The target is thioredoxin from Planctomicrobium piriforme.

Target sequence: MPPKWRPSTPPVTTKTMAEILRFNSALFVHFWADWDGNDPVLDRTIQQLMPEFEWRVRFFSCETDNKENWELLQRLNLKTVSSTSVLFLPNRHPRVIFGCQPLGVLSEELKRCLAGQISIESENRKTFSRELNIPLDWLTRPI

Starting minibinder: NPGETPEEFRKRMRLKAQMTKLRERMNEIKDQIQEAKKSGSPGAKARIAALQRELDRVFAEFKSTKARFFQ

Structure prediction before any mutation:
Amino acid sequence: MPPKWRPSTPPVTTKTMAEILRFNSALFVHFWADWDGNDPVLDRTIQQLMPEFEWRVRFFSCETDNKENWELLQRLNLKTVSSTSVLFLPNRHPRVIFGCQPLGVLSEELKRCLAGQISIESENRKTFSRELNIPLDWLTRPI
Amino acid sequence: NPGETPEEFRKRMRLKAQMTKLRERMNEIKDQIQEAKKSGSPGAKARIAALQRELDRVFAEFKSTKARFFQ
Repeated sequence: MPPKWRPSTPPVTTKTMAEILRFNSALFVHFWADWDGNDPVLDRTIQQLMPEFEWRVRFFSCETDNKENWELLQRLNLKTVSSTSVLFLPNRHPRVIFGCQPLGVLSEELKRCLAGQISIESENRKTFSRELNIPLDWLTRPI
Repeated sequence: NPGETPEEFRKRMRLKAQMTKLRERMNEIKDQIQEAKKSGSPGAKARIAALQRELDRVFAEFKSTKARFFQ
């Protein structure tokens, strides 16, 4: 049997997320499932995205069908989604980016978020990107 | 998929739809577990245990369905 496809970026889990976030850096996490045919396409787009941003943004992947990760998804209010990315910024609400967006769209969204321009929510942007409505201490809250 | 017959396509789509349904069901059970944990009501421990067993059953069916999808 051939090995299952997986993203090129390092994995993150519920357990390792807290440690990674302590470094007070921007994180971009690709939430994926092995049966979602869009995830390999999204991964290739993320690989093209990384050279511009990896000096400032750390890139990871999280398998949504792995039970170890279900607590993380629940804390984010992102149950079992795939083809989805979340940008974590220090002291900001995480931002979810749904779907297999083109490189230009992801690049502009990252630039906008990193520059702090989150007050402008165009109707087109709302079709694929939103802040997660969760407390800033979401990772440490009792559940 | 290239070379796929109409029958093979329909089977693949049915299995994908089944996996989607099972994922939604697992999400529902996860919500019910959290509600039971927060309630603190009498019988919450027994309710949580029953829900966890059901979640395990649905997850097993999900894994079996996924195996068929990749065949």

All structures and binding changes described here are a computational model's predictions, not experimental observations.

## Mutant 1

In the binder's first helix, M19 rests on the target's loop residue W35 and D31 forms a salt bridge with target K79. In its second helix, L55 lies against the target's helical W70. What does M19H+D31E+L55V do?

Result: Predicted binding is much weaker, and no reliable bound structure emerges. A polar histidine and a shorter valine may cover the tryptophans poorly. The starting sequence remains the working design.

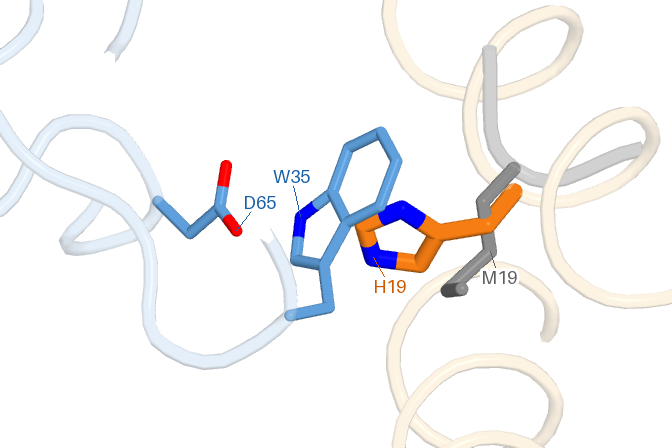
M19H overlaid on the earlier pose near W35 and D65, with the old side chain gray, the new one orange and target residues blue. In every panel, a dashed line is a polar contact in that particular model; a bond that most other predictions lack is treated as absent in the text.

## Mutant 2

Binder R23, in the first helix, touches target W35 and T80. In the second helix, L55 meets target W70, and F62 meets W35 and D65. How does R23I+L55R+F62L fare?

Result: It underperforms badly in silico, with no dependable placement on the target. Putting a charge against W70 while shrinking the other two side chains could spoil the fit.

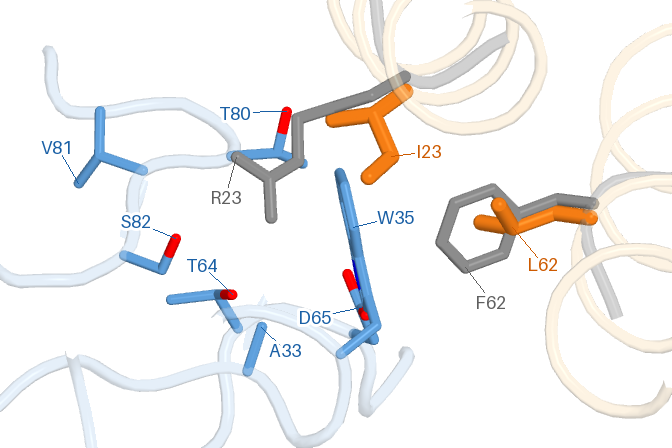
R23I and F62L overlaid on the earlier pose, near target W35, D65 and T80.

## Mutant 3

Binder M19 lies on target W35, and K30, further along the same helix, on target W70. What follows from M19L+K30Y?

Result: Predicted binding is improved, and this becomes the working design. L19 keeps the W35 contact, while Y30 spreads across target W70, E71 and Q74. Binder R23 leaves W35 and T80 and hydrogen-bonds to the target's T64 backbone. The broad tyrosine ring plausibly covers the target helix better than lysine, though the leucine may contribute too.

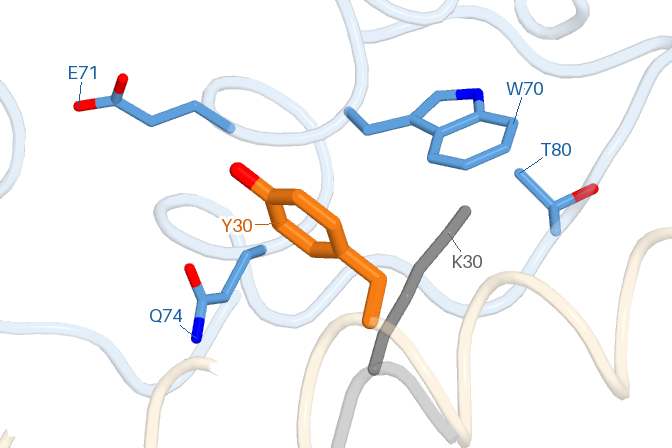
K30Y with target W70, E71, Q74 and T80.

## Mutant 4

Besides bonding to the target's T64 backbone, binder R23 now forms a salt bridge with D65 and lies against W70 and V81. Binder F62 also rests on D65. What is the effect of R23H+F62K?

Result: The predicted effect is strongly negative, and the binding geometry is uncertain. Histidine is short and mostly neutral, so it probably cannot do arginine's job, and a lysine near D65 does not rescue it.

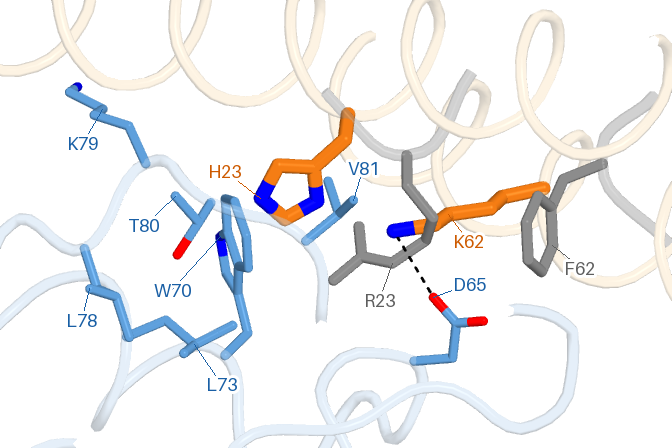
R23H and F62K with target D65, W70 and V81.

## Mutant 5

Binder L19 and L55 sit on target W35 and W70 respectively, while E24 only grazes the target loop at K79 and V81. How does L19F+E24K+L55S compare?

Result: Predicted binding is sharply reduced, with no convincing complex. Phenylalanine may crowd W35, lysine may repel K79, and serine offers W70 little nonpolar surface. Any of these could be responsible.

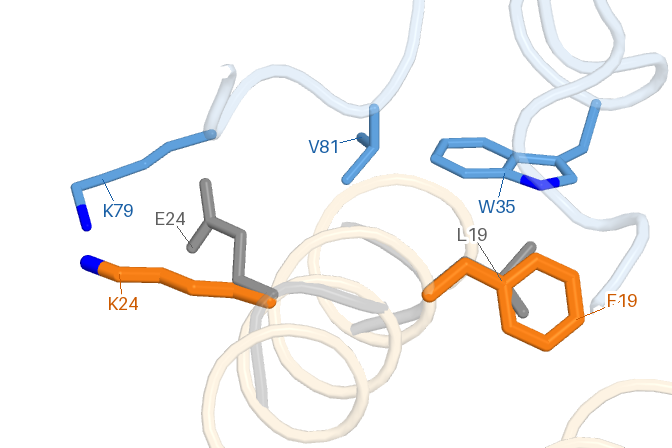
L19F and E24K overlaid on the earlier pose, near target W35, K79 and V81.

## Mutant 6

Along the binder's first helix, T20 touches target W35, E24 brushes K79 and V81, and M26 meets W70. What happens with T20I+E24L+M26L?

Result: The mutant outperforms the working design in silico and replaces it. Each new side chain keeps much the same partners, while binder Y30 gains a hydrogen bond to the target's E71 backbone and binder F59 settles against W70. Isoleucine probably suits the W35 ring better than polar threonine, and leucine favors a helix, but the credit cannot be divided.

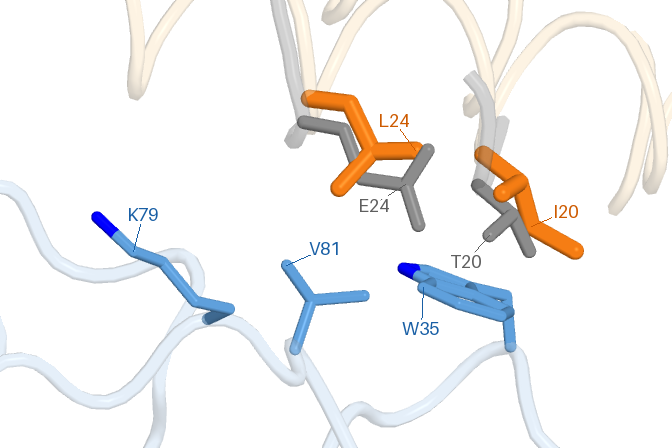
T20I and E24L with target W35, K79 and V81.

## Mutant 7

Binder L19 contacts target W35, L55 contacts W70, and F59 in the second helix spans K67 and W70. Where does L19P+L55V+F59L lead?

Result: Predicted binding is far weaker, and the binder finds no trustworthy position. Proline likely disrupts the first helix, and the two smaller side chains may leave W70 less covered.

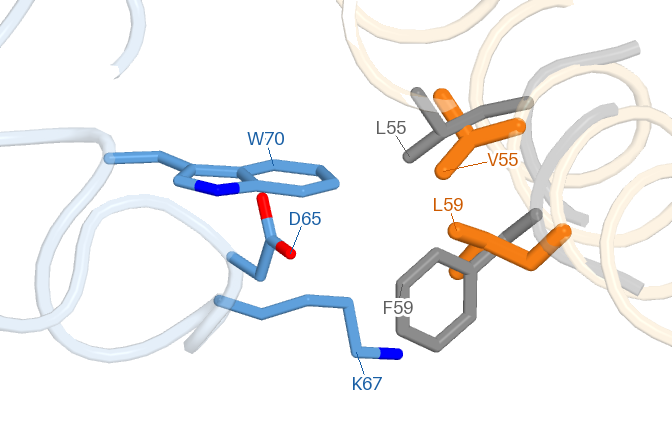
F59L and L55V overlaid on the earlier pose, near target D65, K67 and W70.

## Mutant 8

Binder L19 rests on target W35, and R23 engages T64, D65, W70 and V81. What does L19F+R23K bring?

Result: It underperforms by a wide margin in silico. F19 still touches W35, and K23 keeps the backbone bond and salt bridge, but K23 misses V81 and binder L55 comes off W70. Positive charge alone may be insufficient without arginine's flat, broad tip, although the bulkier F19 could equally be the cause.

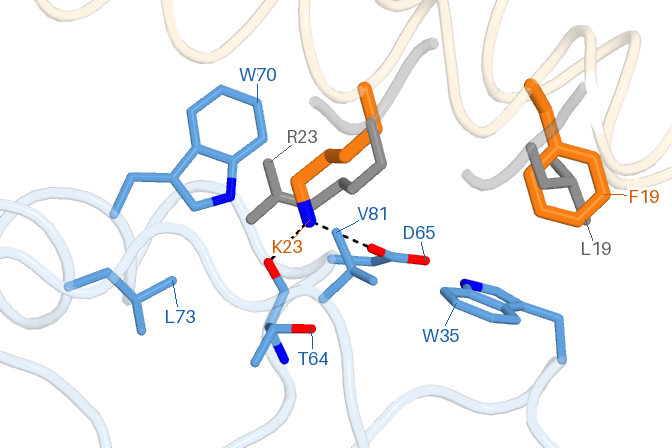
R23K and L19F with target W35, T64, D65, W70 and V81.

## Mutant 9

Binder R23 pairs with target D65 and bonds to the T64 backbone, while Y30 covers W70, E71 and Q74 and bonds to the E71 backbone. Binder F70, at the end of the second helix, lies on target D34 and W35. How does R23Q+Y30W+F70W perform?

Result: Predicted binding is greatly reduced. The new tryptophans keep their neighbors, but the bond to E71 disappears. Q23 touches D65 and V81 with neither the salt bridge nor the T64 bond. Larger rings seem unable to make up for these polar links.

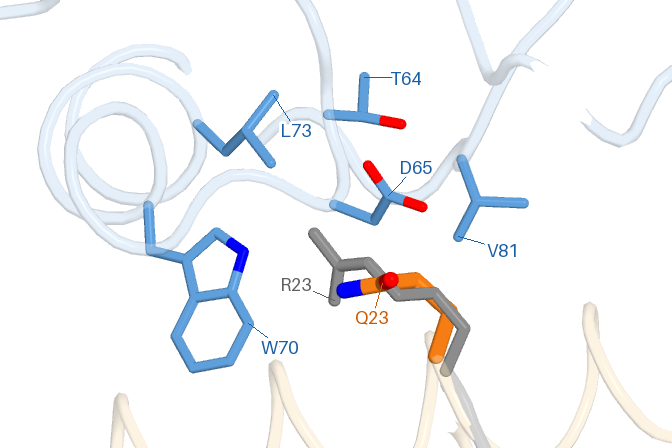
R23Q with target T64, D65, W70 and V81.

## Mutant 10

Binder I20 and F69 reach target W35 from different helices, and L24 skims K79 and V81. What comes of I20R+L24N+F69L?

Result: The predicted effect is large and negative. R20 still meets W35, but L69 hardly reaches it and N24 has no lasting contact. Thinner nonpolar cover around W35 is a likely cause.

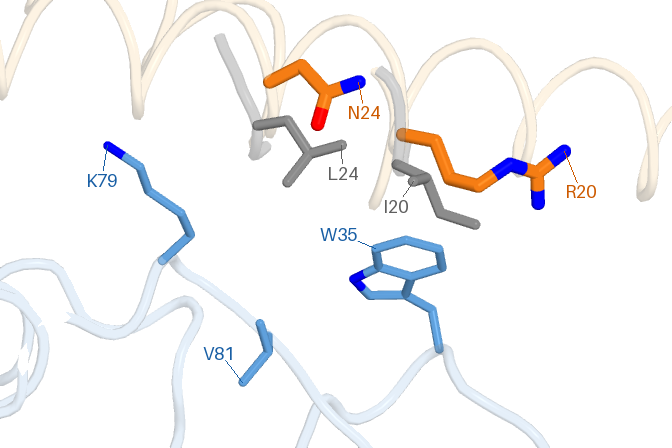
I20R and L24N with target W35, K79 and V81.

## Mutant 11

Binder K38, late in the first helix, touches the target's terminal I143, and F59 lies across K67 and W70. What does K38Y+F59Y do?

Result: Predicted binding is essentially unchanged, so the working design stays. Both tyrosines keep the old contacts, and their hydroxyls apparently find no useful partner.

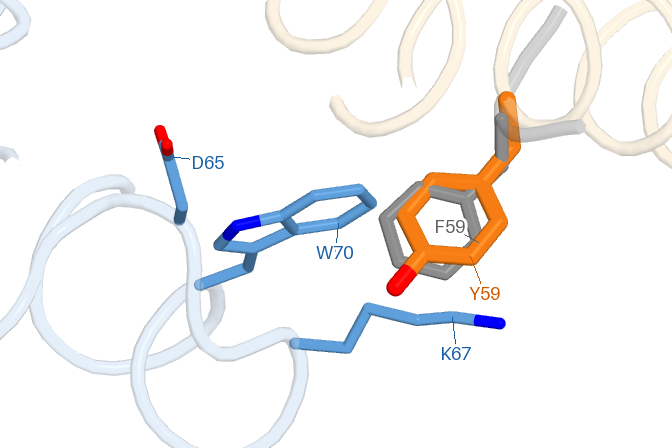
F59Y with target D65, K67 and W70.

## Mutant 12

Binder K16 touches target W35, F59 touches K67 and W70, and F70 touches D34 and W35. How does K16H+F59H+F70H fare?

Result: It performs about the same in silico and is not carried forward. H16 hydrogen-bonds to the target's W35 backbone and H70 to D34, but H59 loses K67 and H70 loses W35. The new bonds may simply offset the lost packing.

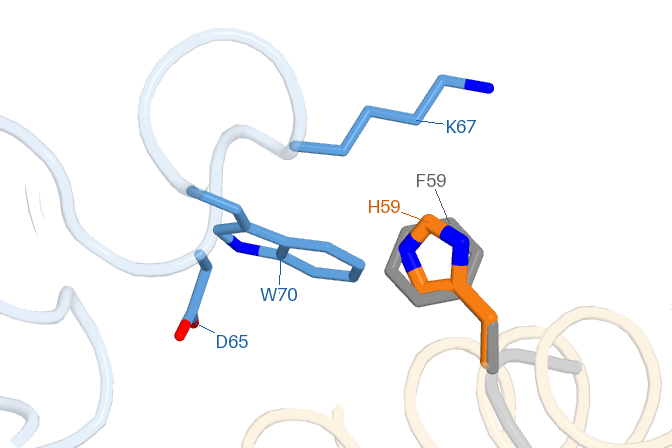
F59H with target D65, K67 and W70.

## Mutant 13

Binder D31 now makes only glancing contact with target Q74 and K79. In the second helix, K66 forms salt bridges with target D34 and D65, and F69 rests on W35. What is the effect of D31Y+K66R+F69I?

Result: Predicted binding is weaker. Y31 lies on Q74, but R66 keeps only the D34 bridge and sits near the target's positive K4, while I69 scarcely reaches W35. Binder Y30 also loses its bond to E71. These losses probably outweigh the added packing.

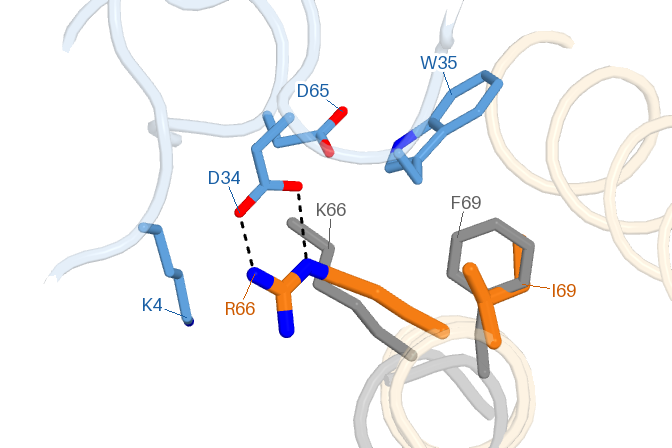
K66R and F69I with target K4, D34, W35 and D65.

## Mutant 14

Binder I20 sits on target W35, N27 lightly brushes K79 and V81, and F62 rests on D65. What follows from I20L+N27V+F62R?

Result: The mutant underperforms heavily in silico, without a credible bound arrangement. Arginine might seem a natural partner for D65, but it could crowd or repel binder R23 and K66, which already pair with that aspartate. The other two mutations may also matter.

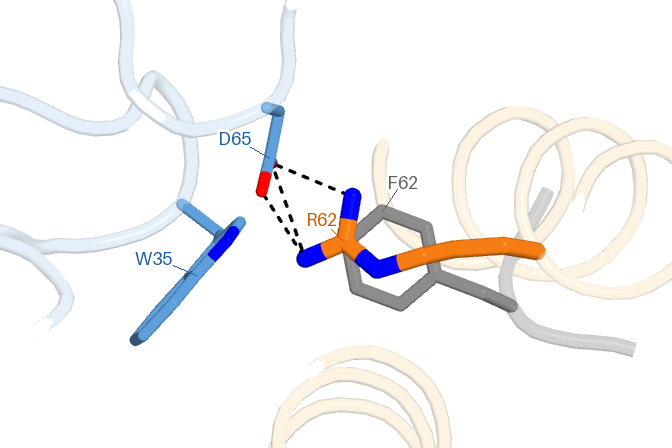
F62R with target W35 and D65.

## Mutant 15

Binder Y30 covers target W70, E71 and Q74 and bonds to the E71 backbone, while F59 meets K67 and W70. How does Y30K+F59H compare?

Result: Predicted binding is much reduced, and no well-defined complex forms. F59H was tolerated alongside other mutations in mutant 12, so suspicion falls on losing the tyrosine, or on changing both rings beside W70 at once.

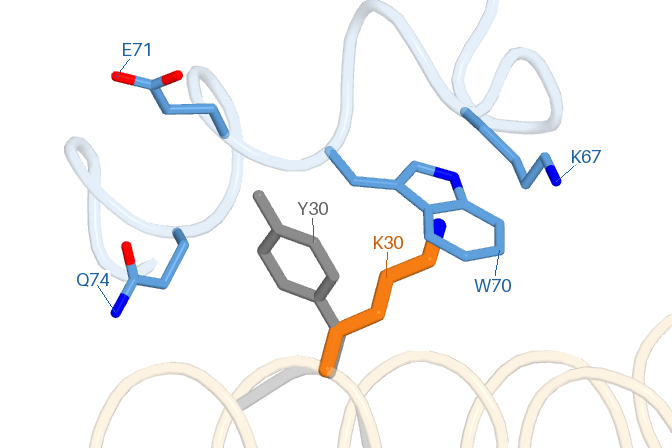
Y30K overlaid on the earlier pose, near target K67, W70, E71 and Q74.

## Mutant 16

Binder L19 lies on target W35, while N27 only just reaches K79 and V81, and D31 grazes Q74 and K79. What happens with L19I+N27R+D31L?

Result: Predicted binding is stronger, making this the working design. I19 stays on W35, L31 rests on Q74, and binder L24 now lies against V81. R27 hydrogen-bonds to the target's L78 backbone and runs alongside K79 despite their like charges. Longer reach and more nonpolar surface probably help fill this edge of the interface, though no mutation is tested alone.

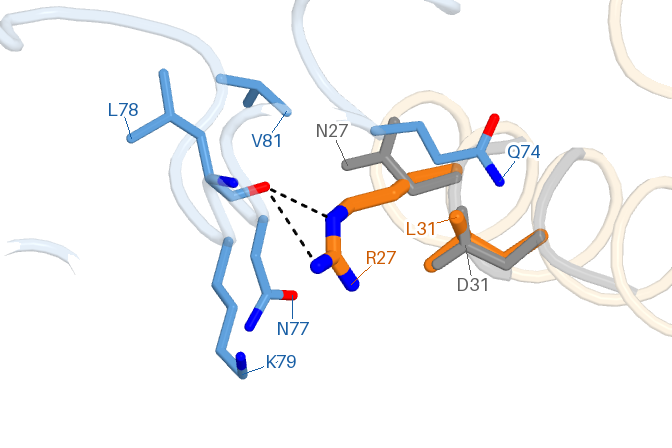
N27R and D31L with target Q74, L78, K79 and V81.

## Mutant 17

Binder K16 is in faint contact with target W35 and G37, R27 holds the L78 backbone and lies along K79, and Q34 touches Q74. Where does K16T+R27H+Q34N lead?

Result: The predicted effect is negative. N34 gains a hydrogen bond to Q74, but T16 has no steady partner, H27 merely brushes L78, and binder L24 leaves V81. Histidine seems too short to hold this loop.

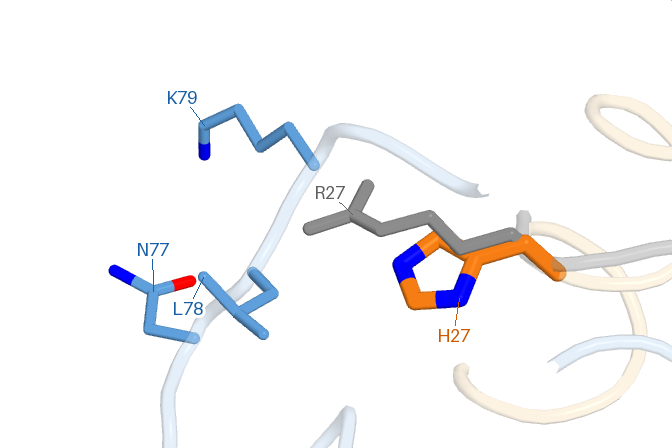
R27H with target N77, L78 and K79.

## Mutant 18

Binder R27 engages target L78 and K79, K38 touches I143, and F62 rests on D65. What does R27G+K38M+F62Y bring?

Result: Predicted binding is far weaker. M38 keeps I143 and Y62 adds hydrogen bonds to W35 and D65, but G27 loses hold of the target, and binder R23 and L24 slip off W70 and V81 respectively. Glycine removes the loop contact and may loosen the helix, while the tyrosine could disturb its neighbors.

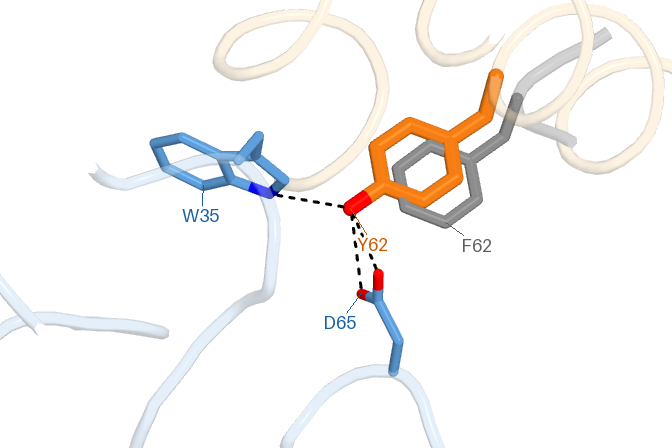
F62Y with target W35 and D65.

## What this target wants

The best design is mutant 16, whose predicted binding is far stronger than the starting design's and whose interface is modelled with confidence. It carries M19I+T20I+E24L+M26L+N27R+K30Y+D31L.

Final sequence: NPGETPEEFRKRMRLKAQIIKLRLRLREIYLQIQEAKKSGSPGAKARIAALQRELDRVFAEFKSTKARFFQ

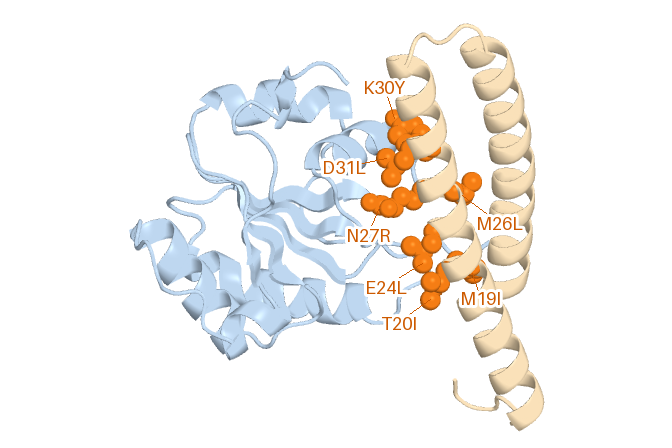
The final complex, with the target pale blue, the binder pale orange and side chains that differ from the start as orange spheres.

The predictions favor nonpolar cover for two target tryptophans. Target W35 takes branched aliphatic side chains at binder positions 19 and 20 and phenylalanines at 69 and 70. Target W70 takes leucines at 26 and 55, a ring at 59, and a tyrosine at 30 that also bonds to the E71 backbone. Leucines at 24 and 31 extend the packing to target V81 and Q74.

They also favor long, positive side chains at particular sites: binder R23 for target D65 and the T64 backbone, R27 for the L78 backbone, and K66 for D34 and D65. Binder F62 is best left resting on D65, whereas positions 16, 38, 59 and 70 show some tolerance.

Every mutant that replaces R23, R27, Y30, L55, F62 or F69 underperforms in silico, although each carries other mutations too. The predictions therefore argue for keeping those residues, for avoiding proline and glycine within the helices, and against trading close packing for an extra hydrogen bond.